The surface in question belongs to ribosome-binding factor A from Actinomycetota. It spans part of an early helix, the loop that follows, neighbouring strands and a long helix near the C-terminus, with charged and oily side chains mixed across it.

Target sequence: MSGPRSYPRAERVRAAVKEVLAGEIERLRDPGLGFVTITDVTMSPDLRHAKAYYTVLGESVEREASRDALARATKHLRATVAHEVRLRYAPTLEFLPDPVPDRTARLDSIIAKIHRAEDER

The binder is a helical miniprotein of 70 residues, and it starts as: ESDDEYERRFYERKLQFAEEEIKKGEISPEIAELLYRLIRKVRRYLDRGDYRSASKYVQLLTELLIAVMQ

Predicted starting complex, target first:
């Protein structure tokens, strides 16, 4: 398979990795880590390589500090992903800034998520 | 300091940052109200020691702030 298409297993793993990273990043105790959200994850077909796209709230100083905090946490995050998603090998994990977020669609999606969370009392 | 006390202080700093951003007046009233509601929920969970629930709502708070401030 040489095309851009994702395999069904890689898509399920991608979604699981995204959820695990989002949760674990919120639990990191690095004082340099600010407001970070994972906006997307891509996985290689062999599940050996992951790219996590992220957005950071704040000015360049806060963005740099969070980038450095994510770099410091990468080994831990790789191990957590491998364990939680039950992967044979911990994938390489590269954090990349999200270059072009769709602000309107994202806002609507987030509001819907908040309403669902509040309804699940 | 215990792990619970550190975790509580960590989340509280995030909440105070969010409150200061809302006070700048650049966020719409509808979104500001939603942000304040999320902040109150997080504080309630922190007071109960429910850090798992607090973390989930902090994640939602963070996503909303990023979406409106970019």
């Amino acid at each position: 398979m040489s095309g851009p298409r994702s395999y069904p297993r890689a898509e399920r793993v991608r979604a699981a990795v995204k959820e695990v990273l989002a949760g674990e990043i919120e639990r990191l105790r690095d004082p340099g880590l600010g407001f970070v959200t994972i906006t997307d994850v891509t996985m290689s077909p062999d599940l050996r390589h992951a790219k996590a796209y992220y957005t950071v709230l704040g000015e360049s100083v806060e963005r740099e500090a969070s980038r450095d905090a994510l770099a410091r946490a990468t080994k831990h995050l790789r191990a957590t992903v491998a364990h939680e998603v039950r992967l044979r090998y911990a994938p390489t994990l590269e954090f990349l800034p999200d270059p072009v977020p769709d602000r309107t669609a994202r806002l609507d999606s987030i509001i819907a998520k908040i309403h669902r969370a509040e309804d699940e009392r | 300091e215990s792990d619970d006390e550190y975790e509580r202080r960590f989340y509280e700093r995030k909440l105070q940052f969010a409150e200061e951003e809302i006070k700048k007046g650049e966020i719409s009233p509808e979104i500001a109200e939603l942000l304040y509601r999320l902040i109150r929920k997080v504080r309630r969970y922190l007071d109960r020691g429910d850090y798992r629930s607090a973390s989930k709502y902090v994640q939602l708070l963070t996503e909303l702030l990023i979406a409106v401030m970019q």

Every structure and binding verdict here comes from computation, with nothing measured at the bench. The starting design has no reliable predicted placement on the target. It serves as the first baseline, the best design so far, against which a mutant is judged. Swaps are always in the binder.

## Mutant 1: Y57L, E63H, L65R

The model's verdict on Y57L, E63H and L65R is impaired binding. All three sit in binder helix 3. Neither design settles convincingly on the target, so no contacts explain the drop, and the swaps are discarded.

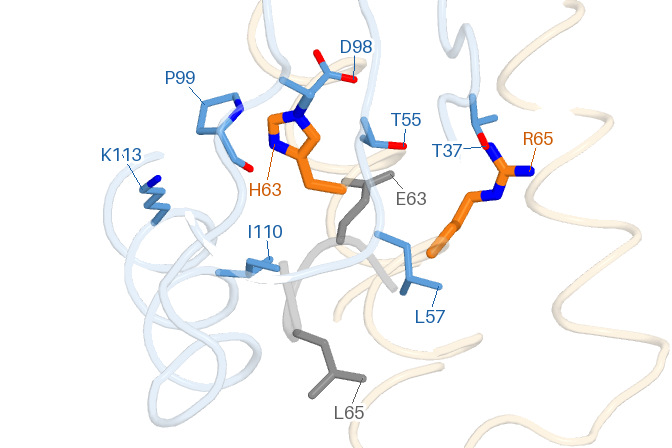
E63H and L65R near target T37, T55, L57 and I110, with old side chains gray, new ones orange and target residues blue. The close-ups each come from a single predicted structure, whose polar contacts are dashed; the text counts only contacts that most of the models share.

## Mutant 2: F10Y, V58M

What F10Y and V58M do to predicted binding is improve it greatly. A well-defined complex appears. In binder helix 1, Y10 rests against R29 of the target loop, while M58 in helix 3 lies against target E26 and F35. Methionine's longer, flexible chain may reach surface that valine cannot, though neither swap is tested alone. This becomes the baseline.

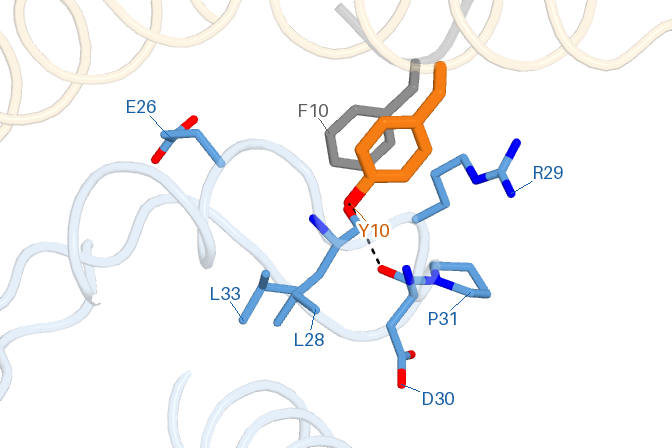
F10Y beside target E26, R29, D30 and P31.

## Mutant 3: K14Y, K56M

After K14Y and K56M, the binder is expected to bind far more loosely. Binder K14 had formed a salt bridge with target E26, hydrogen-bonded to the G34 backbone and leaned on F35. Binder K56 had paired with target E120 and touched A117. Removing both positive charges plausibly explains why the complex is no longer well defined. Both lysines stay.

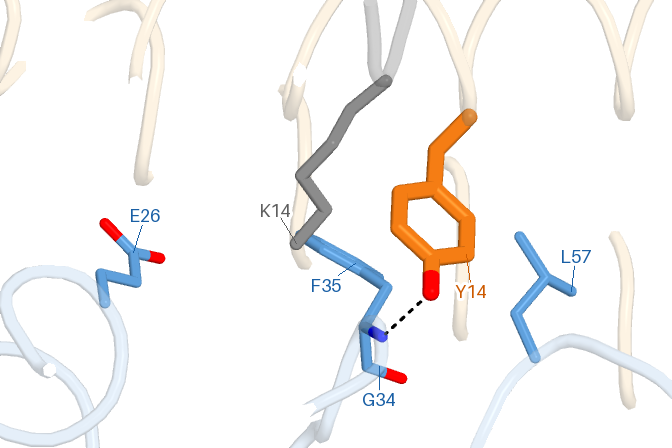
K14Y among target E26, G34, F35 and L57.

## Mutant 4: K14P, L38V

The predicted binding outlook for K14P with L38V is negative. Proline touches target F35 and L57 but loses lysine's polar links, and it tends to disrupt helices. In helix 2, V38 meets target I114 as leucine did. The binder shifts, so that its E7 and Y10 leave target R29 and its D3 pairs with that arginine instead. The baseline stands.

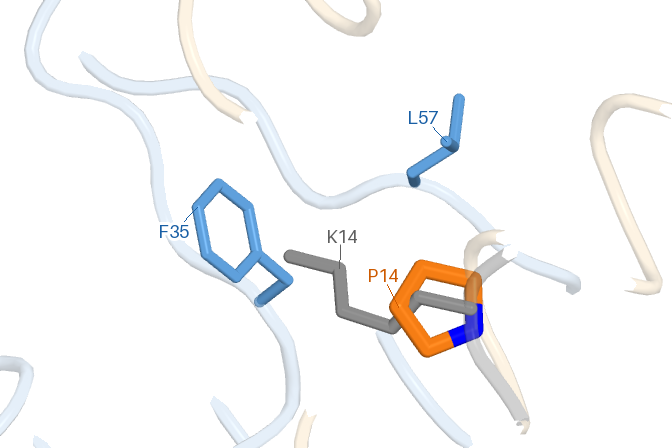
K14P near target F35 and L57, with the old binder laid onto the new pose.

## Mutant 5: Y6E, T62Y

With Y6E and T62Y, the binder's predicted binding ranks far below the baseline, and its placement becomes uncertain. Binder Y6 had lain along target R29 and hydrogen-bonded to its backbone, while T62 fitted against target F35 and V36. Tyrosine may be too bulky for that spot, but losing Y6 could matter too. Neither swap is kept.

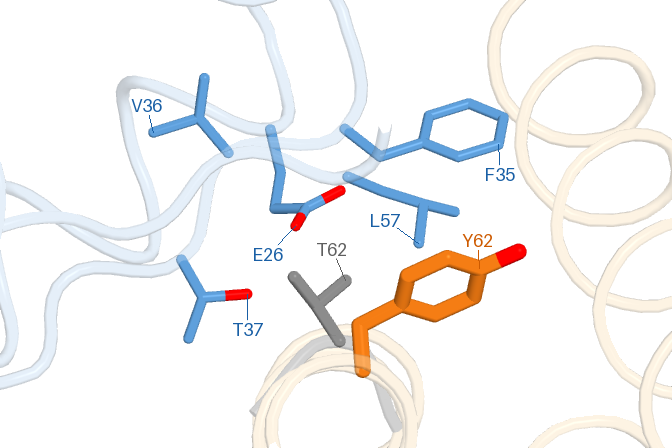
T62Y beside target E26, F35, V36 and T37.

## Mutant 6: Y45Q, Y57W

The model returns improved binding for Y45Q and Y57W. Binder position 45, in helix 2, makes no lasting contact either way. At 57, tryptophan gives up tyrosine's hydrogen bond to the target A117 backbone but covers both A117 and E118. The broader ring on the target's terminal helix is the likelier cause, and both swaps carry forward.

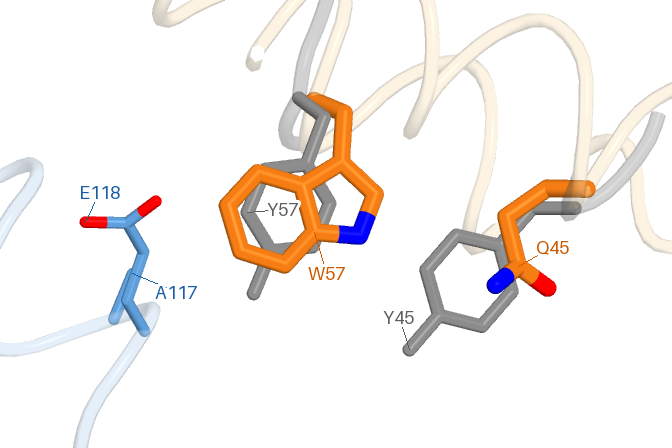
Y57W and Y45Q, with target A117 and E118.

## Mutant 7: L65Y, A67I

L65Y and A67I sharply reduce predicted binding. Y65 keeps leucine's partners, target F35 and L57. I67 engages target R106, L107 and I110 and makes a backbone hydrogen bond to R103, where alanine had only grazed the helix. Yet binder helix 1 loses links from Y6 and E7 to target R29, and from K14 to F35. Added bulk may lever that helix away. The pair is dropped.

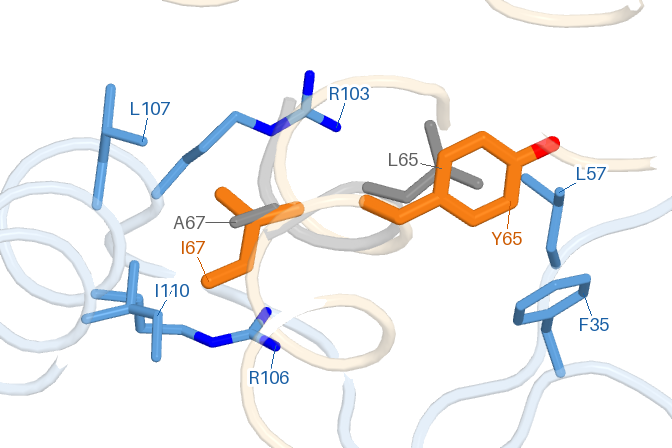
A67I and L65Y against target F35, L57, R103, R106, L107 and I110.

## Mutant 8: S55V

After S55V, the binder is predicted to bind tighter. Serine only brushed target E26 and R27, whereas valine sits against both, and binder T62 gains a hydrogen bond to E26. Long charged side chains have hydrocarbon stems, which probably suit a small nonpolar neighbour. V55 joins the baseline.

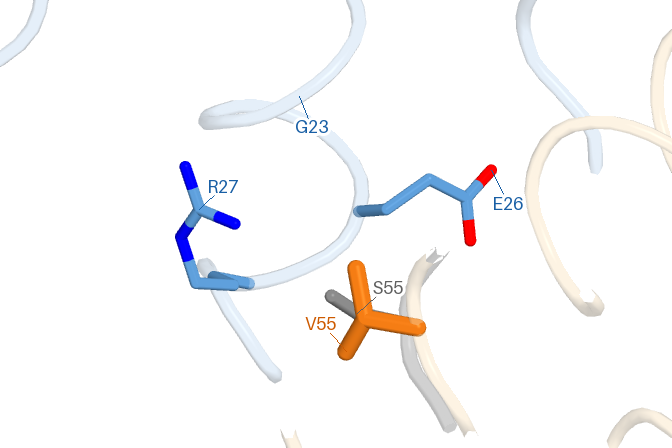
S55V next to target G23, E26 and R27.

## Mutant 9: I66V

The computed binding outlook for I66V is neutral. One methyl group shorter, valine keeps target F35 and T55 but lets go of V36 and T37. Those extra strand contacts apparently add little, and the baseline retains isoleucine.

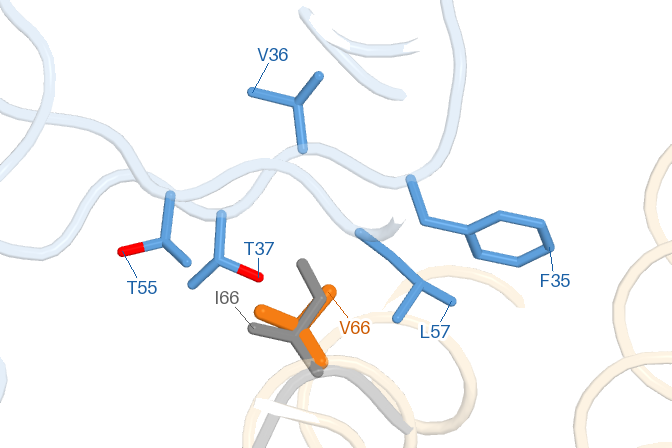
I66V over target F35, V36, T37 and T55.

## Mutant 10: Y10W, M58W, T62N, L65V

With Y10W, M58W, T62N and L65V, modelled binding falls far below the baseline, leaving no dependable complex. Binder Y10 had covered target R29 and D30. M58, T62 and L65 all bordered target F35, with T62 also hydrogen-bonding to E26. Reshaping so much around one ring may spoil the fit, but no single swap can be blamed. All are discarded.

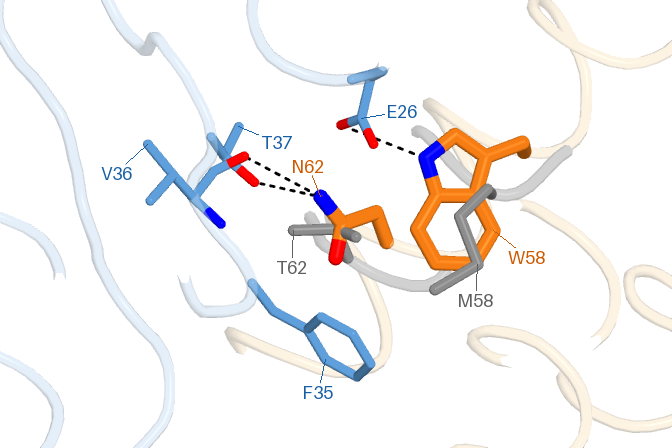
T62N and M58W around target E26, F35, V36 and T37.

## Mutant 11: L60M, L64Y, I66V

For L60M, L64Y and I66V, the model reports improved binding. M60 keeps target I114 and trades K113 for A117. Y64 extends leucine's hold on target I110 and I114 to L107 and I111, and V66 touches F35, T37 and T55. Binder L61 and A67 also settle onto target F35 and L107, respectively. Since I66V alone was neutral, better coverage of the oily terminal helix probably explains the gain. All three are kept.

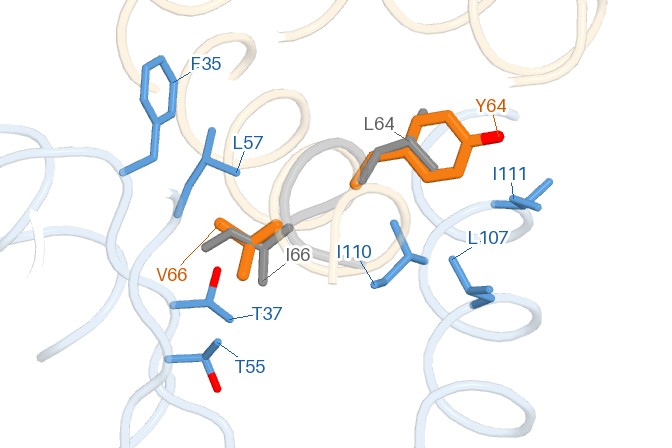
I66V and L64Y with target F35, T37, T55, L107, I110 and I111.

## Mutant 12: K14F, V68M

The predicted effect of K14F and V68M is a large loss of binding, with no clear placement remaining. Binder V68 had scarcely reached target L107, but K14 lay on F35 and hydrogen-bonded to the G34 backbone, which phenylalanine's side chain cannot do. Each K14 replacement so far has lost ground, suggesting that its charged tip matters, though each came with another swap. The baseline is unchanged.

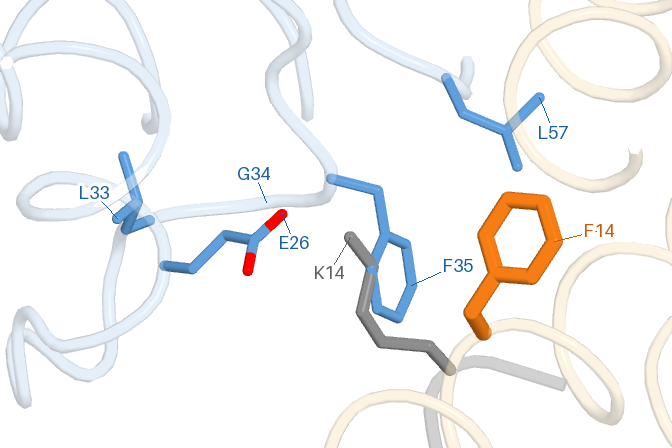
K14F near target E26, G34 and F35.

## Mutant 13: F17W, Y51M, K56R, A67L

After F17W, Y51M, K56R and A67L, the binder is expected to hold on more tightly. W17 stays on target F35 and exchanges E62 for G34. R56 forms a salt bridge with target E120, which lysine had been only skimming. L67 adds target R103 and R106 to alanine's L107 contact, with a backbone hydrogen bond to R103. Position 51 remains off the interface.

Binder M60 and E63 gain contacts, while L61 and Y64 give some up. The credit cannot be divided, but L67 shows that a larger residue can fit here, so the earlier A67I result may reflect isoleucine's shape or the accompanying L65Y. This is the new baseline.

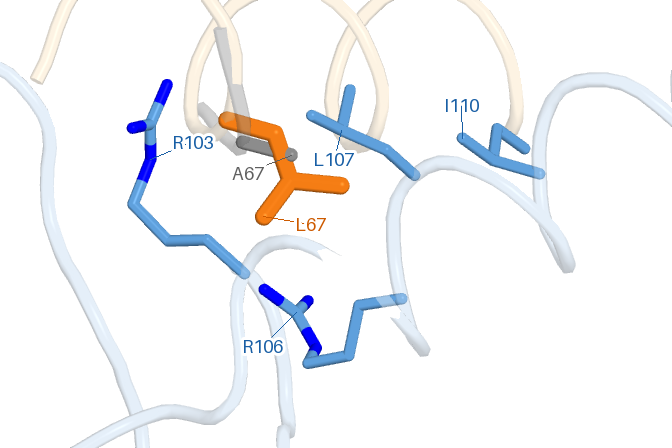
A67L against target R103, R106, L107 and I110.

## Mutant 14: Y6A

For Y6A, the predicted binding outlook is negative. Alanine cannot make tyrosine's hydrogen bond to the target R29 backbone, and binder Y11 slips off R29 too. Y6 seems to help seat helix 1 on the loop, and it stays.

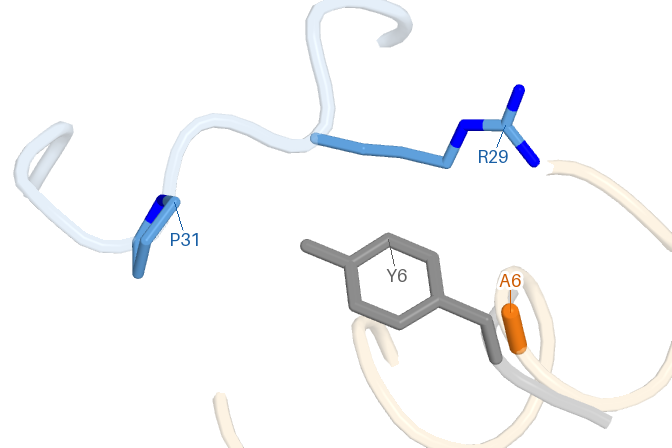
Y6A near target R29 and P31.

## Mutant 15: L65F, Q70N

L65F with Q70N ranks below the baseline in predicted binding. F65 touches the same target F35 and L57 as leucine, while the shorter N70 loses glutamine's hydrogen bond to target R103. Binder W17 gains target E62, but binder E21 leaves target L57. Either the lost bond or crowding by the ring could be responsible. Neither swap is adopted.

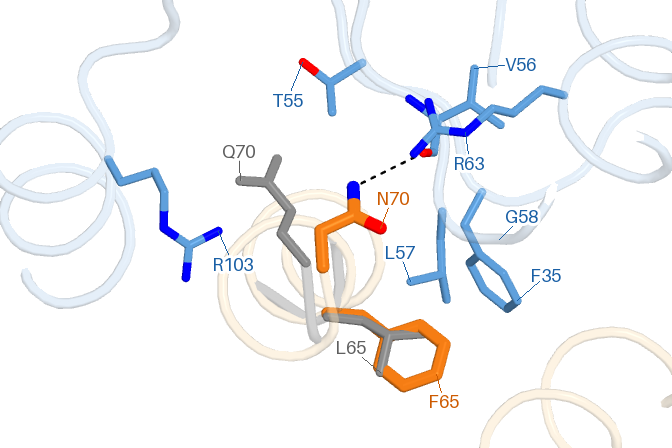
Q70N and L65F with target F35, T55, L57 and R103.

## Mutant 16: A18N, V55R

The model gives A18N and V55R severely impaired binding and no trustworthy placement. Binder A18 had nestled against target F35, where a larger polar group may fit poorly. Replacing V55 puts a long, positive side chain beside target R27, and repulsion could outweigh any attraction to E26. Both are discarded.

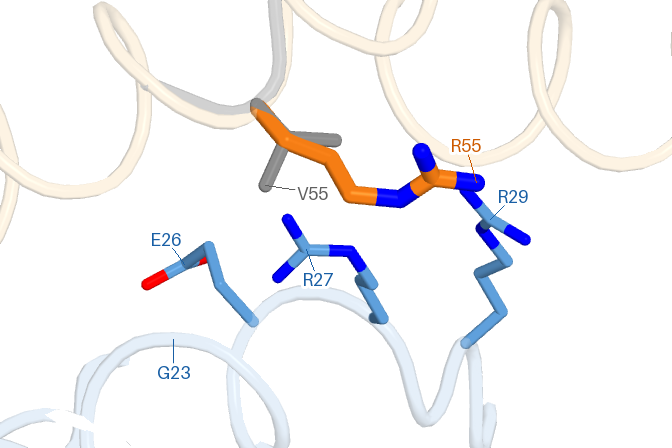
V55R near target E26, R27 and R29, with the variant laid onto the earlier design's pose.

## Mutant 17: E7L, Q59S, Q70N

What E7L, Q59S and Q70N do to computed binding is reduce it. L7 loses the salt bridge to target R29, S59 hardly reaches target A22, and N70 trades target R103 for L57 and a hydrogen bond to the V56 backbone. Binder D3 and Y6 gain contacts with R29, but Y10 and Y11 lose theirs, and M58 leaves target F35. The new contacts apparently fail to compensate, so the baseline holds.

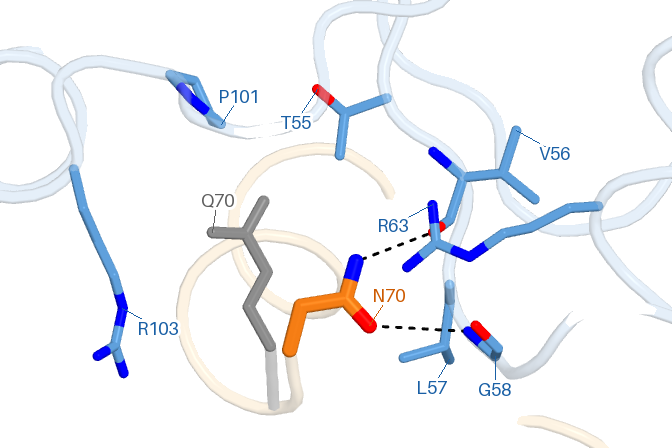
Q70N among target T55, V56, L57 and R103.

## Mutant 18: Y11H

After Y11H, the binder is predicted to bind more loosely. Tyrosine had lain against target R29 and hydrogen-bonded to both it and the E26 backbone. Histidine, probably too short for that job, only grazes E26. Binder M58 also loses target F35, although Y64 regains target I114. Y11 is retained.

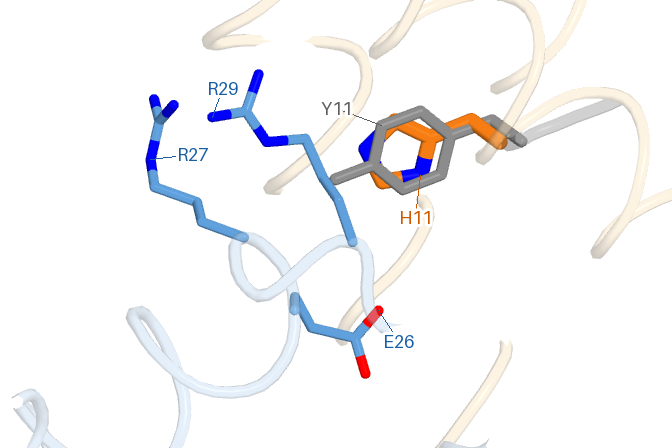
Y11H beside target E26, R27 and R29.

## What this target wants

The best design is mutant 13, with a well-defined modelled interface and predicted binding far better than the start: ESDDEYERRYYERKLQWAEEEIKKGEISPEIAELLYRLIRKVRRQLDRGDMRSAVRWMQMLTEYLVLVMQ

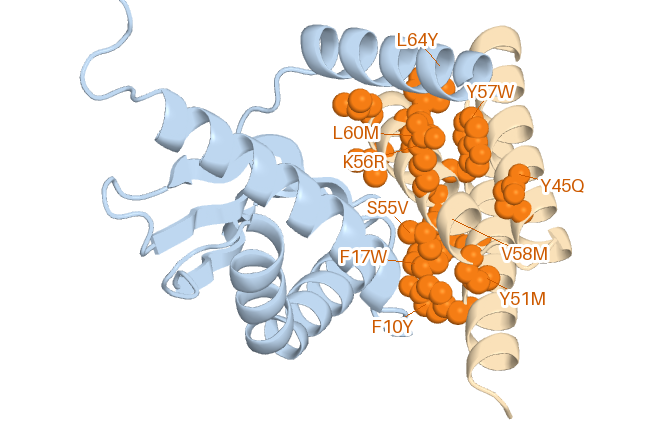
The final complex, with the target pale blue, the binder pale orange and side chains that differ from the start as orange spheres.

Around target E26 and R29, the predictions favor side chains long enough to make polar links: binder tyrosines at 6, 10 and 11, glutamate at 7 and lysine at 14. A small nonpolar valine suits binder position 55. Y6, Y11 and V55 have the clearest support, since single swaps test each.

Target F35 is the centre of a close-fitting cluster. The predictions favor surrounding it with binder W17, A18, M58, T62 and L65, plus valine or isoleucine at 66.

Along the target's terminal helix, they favor large, mostly nonpolar side chains at binder W57, M60, Y64 and L67. Polar partners line the edges: binder R56 with target E120, R37 and K41 with target E118, E63 with target R106, and Q70 with target R103.

The predictions argue against shortening binder Y6 or Y11. More tentatively, because these swaps came in groups, they discourage replacing K14 or L65, enlarging A18 or T62, shortening Q70 and putting arginine at 55.